The target is an ester cyclase from Burkholderiales.

Target sequence: MPNSAENIAITRRLSAAIGNKDFEAIGQLISPNYAHARPGLADTLPSIVPKGPKPADPVQGFLAAIEAVHANFETWHVIVDEEVASGDTVVSRQRIVGRYRYRVEGSSIDKPAFEFPMVVMFKIKDSRVVRVWALGDELGFLKALGIAVPPLRKALP

Starting binder sequence: LYFFVYIVFYLLYKQLSKEELEEMVKELDKAKTLEDVFKVMIDFAKKVVGEEPGITVETLKRMYSGYKVDVEEYKENLREFVRNILKNR

Predicted complex (target, then binder):
């Protein structure tokens, strides 16, 4: 039986490493077979979040995306609020707290701050994270950045 | 994480002029490879920030490395994305 305290510690270390751009730690904490899923607006609102192809190398895609967000957000902090562990699974209630690097067009707010609450479900195997499923408040994020979401009636066929 | 990256591009491209967005669509039409598409994306982001935007062609290549991408489908998705920004001007 996996040690729940050890599994929680692994997910906390991974979450901290993501916020700190500690790519060496990330590489040690995730499985070579790592897979990530995040359902959200890309499935339902392509006019704001375009559909992209799915990566064949989820590890390299994950690392590159971490680089990209840190390059374009002045701050990007991952805060773990609470966790529940059972078997090989850790469910973590987290927040990303940060600040966009640039001005938003049509806004008087320079470098808008945001908070992105999310739930992350981690699967651990051999003391490494092998799978992540996550769901977050994407609409709240868009609102914090001044992005209007069109009414669903206009988007329906 | 890809969600956040695409929101960055959305916010940057909103700052482009109508003429620049129309040119972006034309340049996407000319692109033949996925790398060409990424070059268009970065070139137009540079127009907004006036410098290297911290997301590079190499960054995008790594996000999709080892992936068999239907380039024409990806181009169409990006054209729709850009045209939506044009429509909301």
């Amino acid at each position: 039986m996996p040690n729940s305290a050890e599994n929680i510690a692994i997910t906390r270390r991974l979450s901290a490493a993501i916020g700190n751009k500690d790519f060496e730690a990330i590489g040690q904490l995730i499985s070579p077979n790592y897979a990530h899923a995040r359902p959200g607006l890309a499935d339902t609102l392509p006019s704001i979040v375009p559909k992209g192809p799915k990566p064949a190398d989820p590890v390299q895609g994950f690392l590159a995306a971490i680089e990209a967000v840190h390059a374009n957000f002045e701050t990007w902090h991952v805060i773990v609020d609470e966790e529940v562990a059972s078997g090989d699974t850790v469910v973590s209630r987290q927040r990303i707290v940060g600040r966009y690097r640039y001005r938003v067009e049509g806004s008087s707010i320079d470098k808008p701050a945001f908070e992105f609450p999310m739930v992350v479900m981690f699967k651990i195997k051999d003391s490494r994270v092998v799978r992540v499923w996550a769901l977050g408040d994407e609409l709240g994020f868009l609102k914090a950045l001044g992005i209007a979401v069109p009414p669903l009636r206009k988007a329906l066929p | 994480l890809y969600f956040f990256v695409y929101i960055v591009f959305y916010l940057l491209y909103k700052q482009l002029s109508k003429e620049e967005l129309e040119e972006m669509v034309k340049e996407l039409d000319k692109a033949k490879t996925l790398e060409d598409v990424f070059k268009v994306m970065i070139d137009f982001a540079k127009k907004v920030v006036g410098e290297e935007p911290g997301i590079t062609v190499e960054t995008l290549k790594r996000m999709y490395s080892g992936y068999k991408v239907d380039v024409e489908e990806y181009k169409e998705n990006l054209r729709e994305f850009v045209r939506n920004i044009l429509k909301n001007r």

Every structure and binding effect described here is inferred by computation, not observed in an experiment.

The binder's Ser65, in a loop, only grazes the target's Ala56, Asp57 and Gln60. Does Ser65Glu loosen the binder's hold on the target? No, the predicted hold is about the same. Glutamate merely brushes the target's Pro58 and Gln60, so its charge apparently finds no partner. The starting sequence remains the working design.

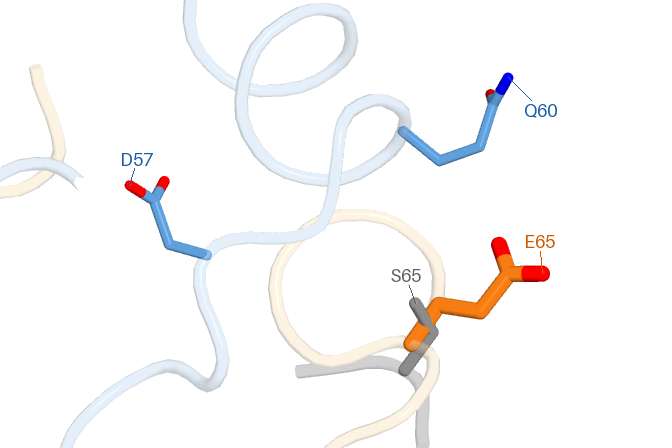
Ser65Glu beside the target's Asp57 and Gln60, with the old side chain gray, the new one orange and target residues blue. Throughout, dashed lines are the polar contacts of just the one model drawn; the discussion ignores those that don't recur across predictions.

In the binder's fourth helix, Arg62 hydrogen-bonds to the target's Gln60, rests against Ala64 and forms a salt bridge with Glu67. How does Arg62His alter recognition of the target? Predicted recognition is essentially unchanged. The shorter histidine loses both polar links and only skims the target's Gln60, Gly61 and Ala64. Those links may be worth little because water competes for them. Arg62 stays.

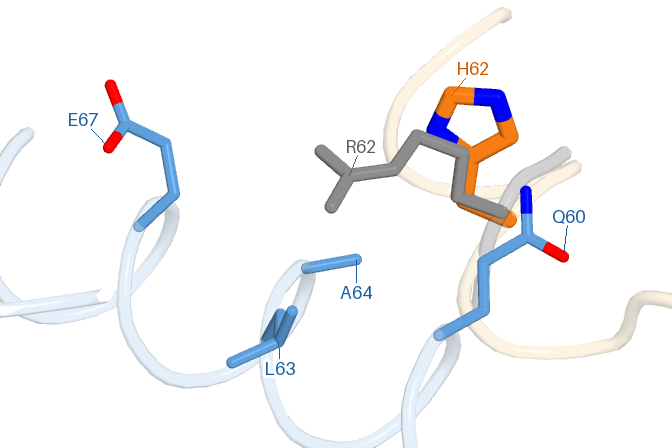
Arg62His with the target's Gln60, Leu63, Ala64 and Glu67.

The next mutant pairs Arg62Leu, at that same polar site, with Phe81His, in the fifth helix, where phenylalanine lies against the target's Ile48 and Pro50. Is it worth pursuing? Not for binding, which is predicted to stay about level. Leucine keeps only the contact with the target's Ala64, and histidine hardly reaches Ser47. Neither original side chain seems essential, but the pair is not adopted.

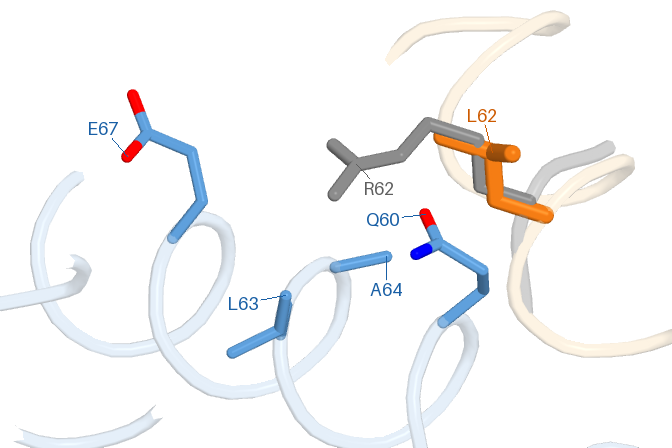
Arg62Leu with the target's Gln60, Leu63, Ala64 and Glu67.

Phe81Trp alone puts a larger ring where phenylalanine meets the target's Ile48 and Pro50. Which binds more tightly, this mutant or the working design? The mutant does, by prediction. Tryptophan keeps both contacts, adds the target's Ser47 and hydrogen-bonds to the backbone of Ile48, while the binder's Leu78 now reaches Pro50. A broad ring bearing an NH plausibly suits a loop that offers both nonpolar surface and free backbone groups. Trp81 joins the working design.

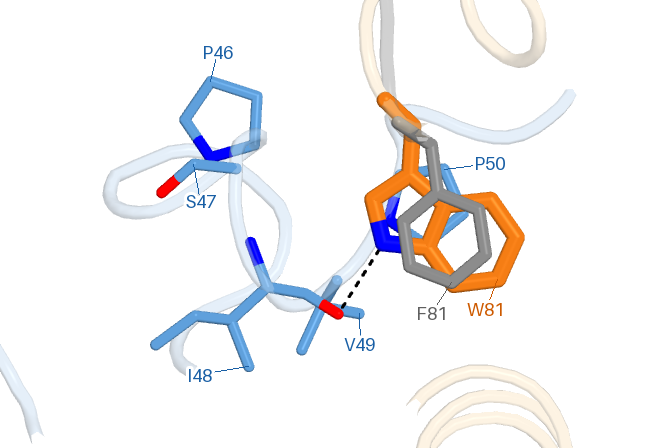
Phe81Trp along the target's loop from Pro46 to Pro50.

Ile7, in the binder's first helix, touches the target's Phe141 and Leu142, and Val49, in its third, touches the target's Tyr102. Imagine a version differing only by Ile7Val and Val49Ile: how would its affinity compare? The computed affinity is comparable. Both new residues keep the same partners, suggesting that these hydrophobic contacts tolerate one carbon more or less. Neither substitution is kept.

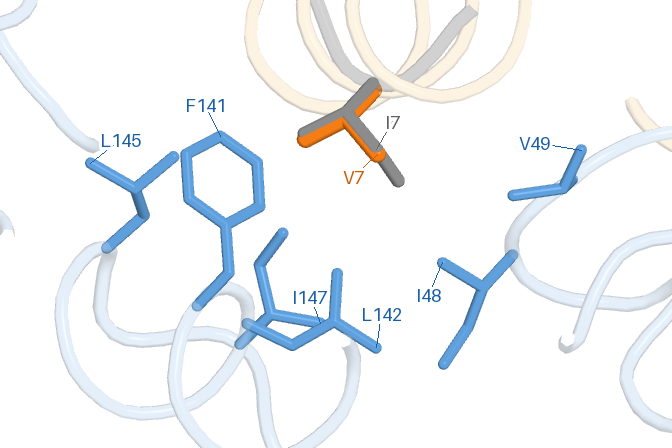
Ile7Val among the target's Ile48, Val49, Phe141, Leu142, Leu145 and Ile147.

The binder's Leu78, in the fifth helix, leans on the target's Pro50. Good or bad for binding: Leu78Phe? Neither, according to the prediction. Phenylalanine meets the same proline and no further partner, so its extra bulk probably buries little more of the target. Leu78 remains.

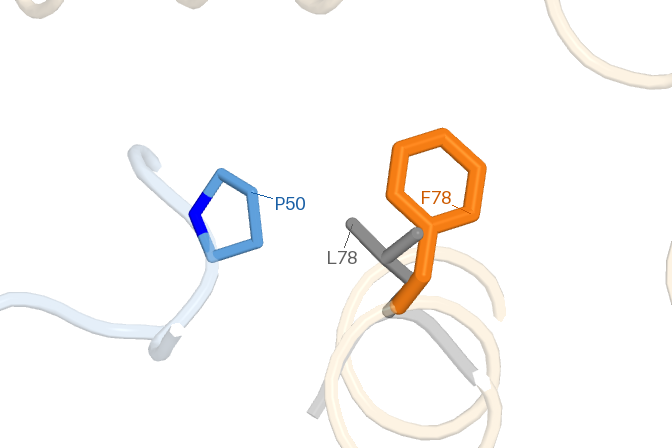
Leu78Phe next to the target's Pro50.

The binder's Trp81 covers the target's Ser47, Ile48 and Pro50 and bonds to the Ile48 backbone. Does Trp81Val weaken the hold? No, the modelled hold is much the same. Valine touches only Pro50, and the binder's Arg62 regains a hydrogen bond to the target's Gln60. The contacts do not explain why this loss is tolerated when tryptophan improved on phenylalanine, so the backbone bond cannot be called essential. Trp81 is retained.

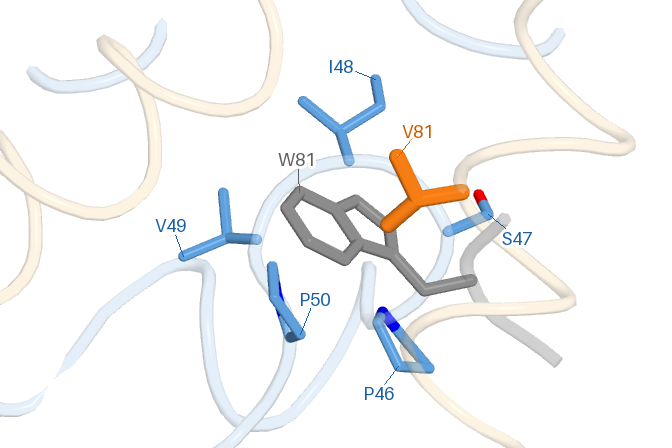
Trp81Val along the target's loop from Pro46 to Pro50.

Phe4, in the binder's first helix, sits in a pocket lined by the target's Val69, Trp76, Ile96, Phe116 and Phe141. How does Phe4Leu alter recognition? In the model it hardly changes. Leucine loses Ile96 and Phe116, but the binder's neighboring Phe3 picks up the target's Phe116 and Arg38, perhaps compensating. The working design keeps Phe4.

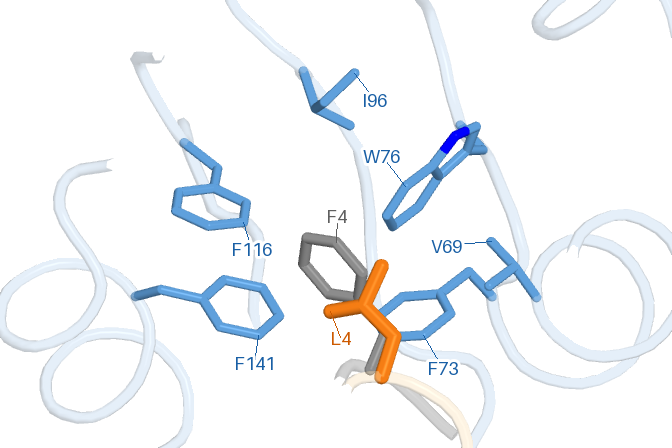
Phe4Leu among the target's Val69, Phe73, Trp76, Ile96, Phe116 and Phe141.

Further along that helix, the binder's Leu11 nestles among the target's Tyr100, Val104, Leu145 and Ile147. Is Leu11Ser worth pursuing? Not for binding, as the prediction is roughly unchanged. Serine touches only Leu145 and hydrogen-bonds to its backbone, while the binder's Lys14 reaches the target's Ile147. These gains may offset the lost hydrophobic contact. Leu11 stays.

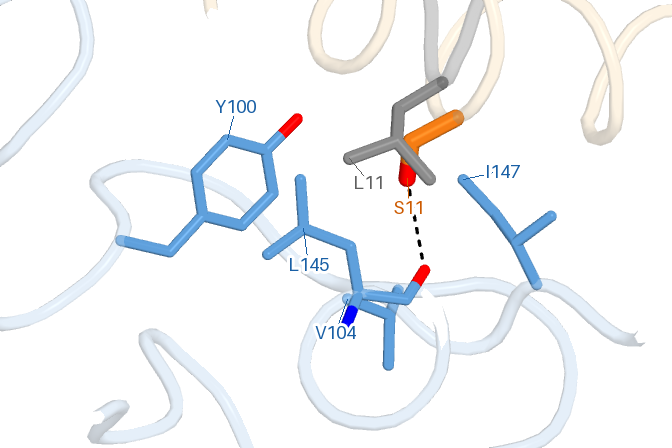
Leu11Ser with the target's Tyr100, Val104, Leu145 and Ile147.

At the binder's N-terminus, Leu1 touches the target's Phe62, Ala65 and Ile66, close to the pocket holding the binder's Phe4. Compare a mutant carrying Leu1Phe and Phe4Tyr with the working design: which binds more tightly? The prediction favors the mutant. Phe1 extends its contacts to the target's Ile18 and Trp76. Tyr4 gives up Ile96 but retains the other pocket contacts and hydrogen-bonds to the target's Arg38. Fuller packing and a polar partner for that arginine could both help, though their shares cannot be separated. Both substitutions are carried forward.

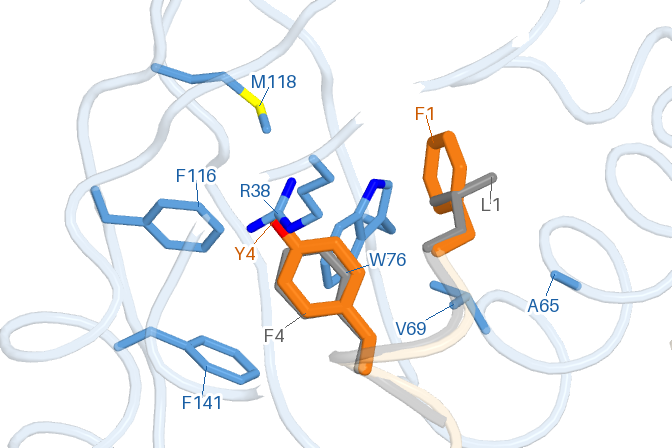
Phe4Tyr and Leu1Phe with the target's Arg38, Ala65, Val69, Trp76, Phe116, Met118 and Phe141.

The binder's Leu12, in the first helix, only brushes the target's Tyr100 and Tyr102. Its loop residue Tyr67 spans the target's Pro53 to Ala56 and bonds to the Lys54 backbone. Imagine a version with Leu12Met and Tyr67Ala: how would its affinity compare? The predicted affinity is higher. Flexible methionine settles against the target's Tyr102, whereas alanine scarcely meets Lys54 and Ala56. Better packing at position 12 may help, or the bulky tyrosine may have fitted awkwardly despite its contacts. Both enter the working design.

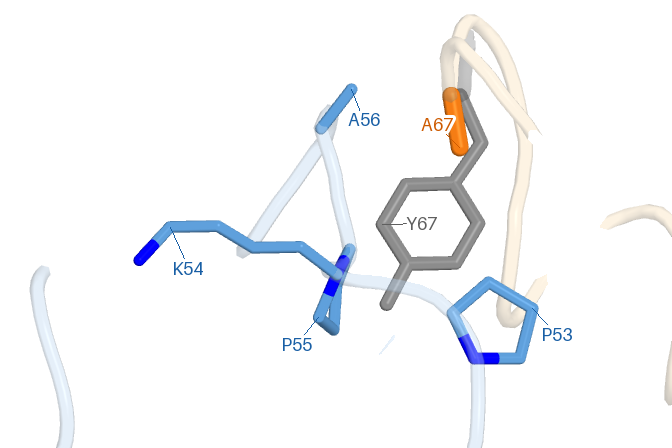
Tyr67Ala beside the target's Pro53, Lys54, Pro55 and Ala56.

Thr59, in the binder's fourth helix, touches the target's Ala64, while the binder's Trp81 lies along Ser47, Ile48 and Pro50. Good or bad for binding: Thr59Leu with Trp81Lys? Bad, the computation says. Leucine adds the target's Glu67 and Ala68. Lysine bonds to the Pro46 backbone but loses Ile48, and the binder's Asn77 loses its bond to the target's Lys51 backbone. Since valine was tolerated at 81, losing the ring seems an insufficient explanation; the new charge or the leucine may be responsible. Both are dropped.

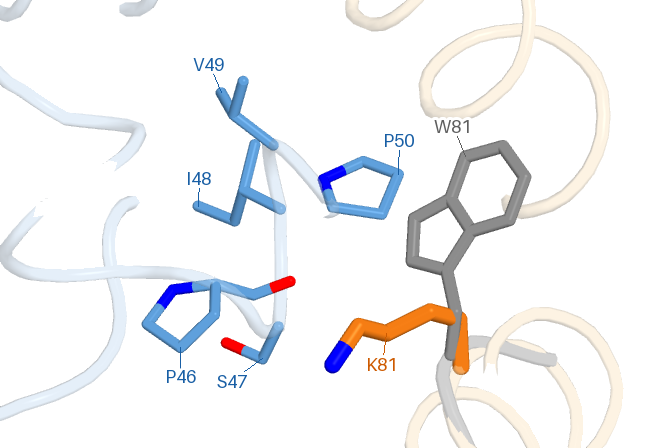
Trp81Lys along the target's loop from Pro46 to Pro50.

The binder's Tyr4 bonds to the target's Arg38 in the pocket, and its Ala67 grazes the target's Lys54 and Ala56. Do Tyr4Phe and Ala67Tyr, which restore two starting residues, reduce the hold? Yes, the predicted hold is reduced. Phe4 regains the target's Ile96 but loses Arg38, and Tyr67 rests on Pro55 and Ala56 without its former backbone bond. This suggests that the hydroxyl at 4, the small residue at 67, or both are useful. Tyr4 and Ala67 stay.

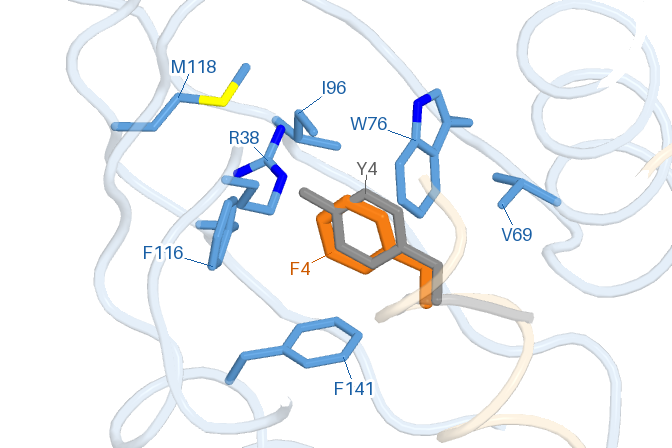
Tyr4Phe among the target's Arg38, Val69, Trp76, Ile96, Phe116, Met118 and Phe141.

Lys14, in the binder's first helix, makes no lasting contact with the target. How does Lys14Gln alter recognition? Computed recognition stays about the same. Glutamine touches the target's Ala148 and bonds to its backbone, but the binder's Leu11 loses the target's Leu145. A new bond at the rim may do little more than replace one with water. Lys14 remains.

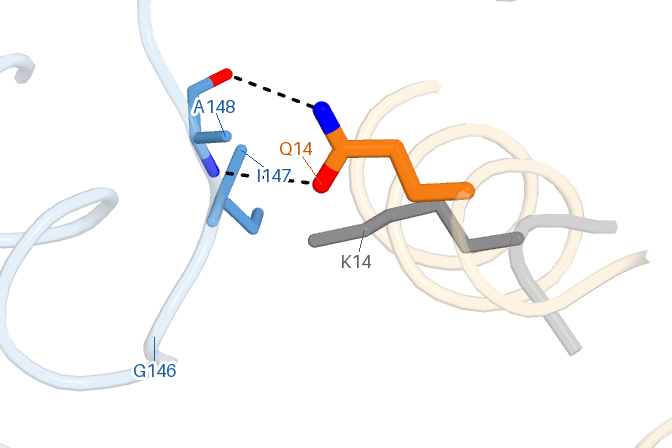
Lys14Gln near the target's Gly146, Ile147 and Ala148.

Another mutant combines Lys14Arg, at that unengaged position, with Ile55Arg, in a binder loop where isoleucine lies on the target's Ala68 and Asn72. Is it worth pursuing? No, it is predicted to bind worse. Arg14 bonds to the target's Gly146 backbone, and Arg55 trades isoleucine's partners for Ala71 and a salt bridge with Glu67. The binder's Phe1 also loses the target's Val69 and Trp76. The new polar links may not repay the lost packing, although neither substitution can be blamed alone. Both are discarded.

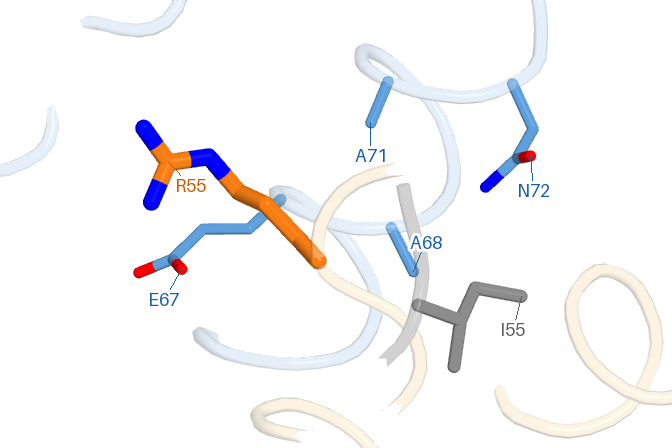
Ile55Arg with the target's Glu67, Ala68, Ala71 and Asn72.

The binder's Leu11 contacts the target's Tyr100, Val104, Leu145 and Ile147, and Asn77, in its fifth helix, bonds to the target's Lys51 backbone. Which binds more tightly, a mutant with Leu11Ile and Asn77His or the working design? Neither; their predictions look equivalent. Isoleucine keeps all four partners, and histidine preserves the bond while also resting against Lys51. Each apparently does its predecessor's job, and the working design stands.

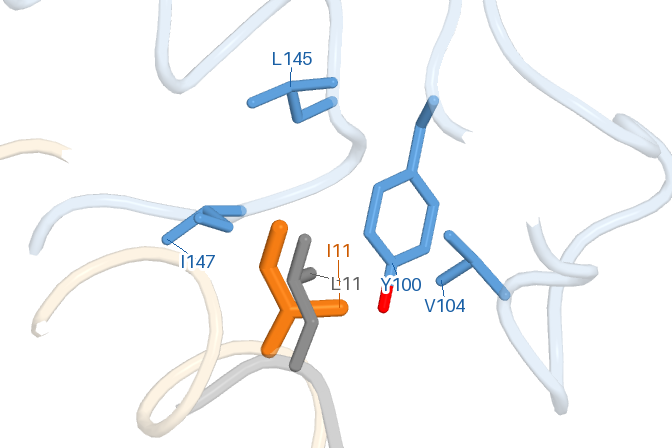
Leu11Ile with the target's Tyr100, Val104, Leu145 and Ile147.

The best design carries Leu1Phe, Phe4Tyr, Leu12Met, Tyr67Ala and Phe81Trp. It is predicted to bind far better than the start, with a confidently modelled interface.

Final binder sequence: FYFYVYIVFYLMYKQLSKEELEEMVKELDKAKTLEDVFKVMIDFAKKVVGEEPGITVETLKRMYSGAKVDVEEYKENLREWVRNILKNR

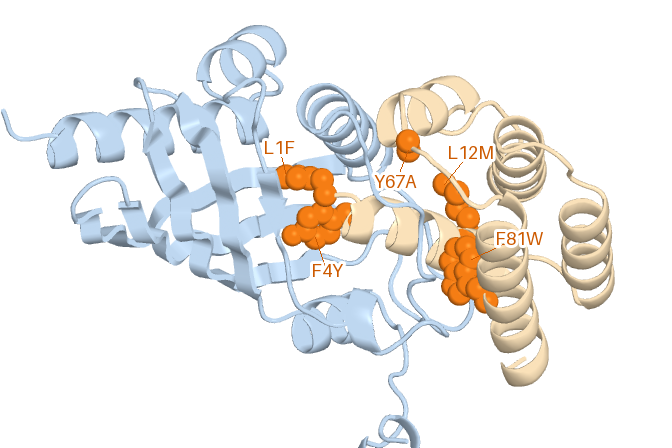
The final complex, with the target pale blue, the binder pale orange and side chains that differ from the start as orange spheres.

The predictions favor a binder whose N-terminus and first helix fill the target's hydrophobic pocket. In the best combination, phenylalanine at binder position 1 reaches the target's Ile18, Phe62 and Trp76, and tyrosine at 4 meets Phe116 and Phe141 while bonding to Arg38. Nonpolar binder residues at 3, 7 and 11 extend this surface, with latitude at 7 and 11. Methionine at 12, against the target's Tyr102, is favored together with alanine at 67.

Along the target's loop from Ser47 to Pro53, the predictions prefer tryptophan to phenylalanine at binder position 81, though valine is tolerated, and accept asparagine or histidine at 77 as a backbone partner. The polar changes at binder positions 14, 62 and 65 bring no predicted gain. The models argue against restoring Phe4 and Tyr67 together, and against the two mutants that put a positive charge in place of a hydrophobic contact at 55 or 81, though each of those also carries a second substitution.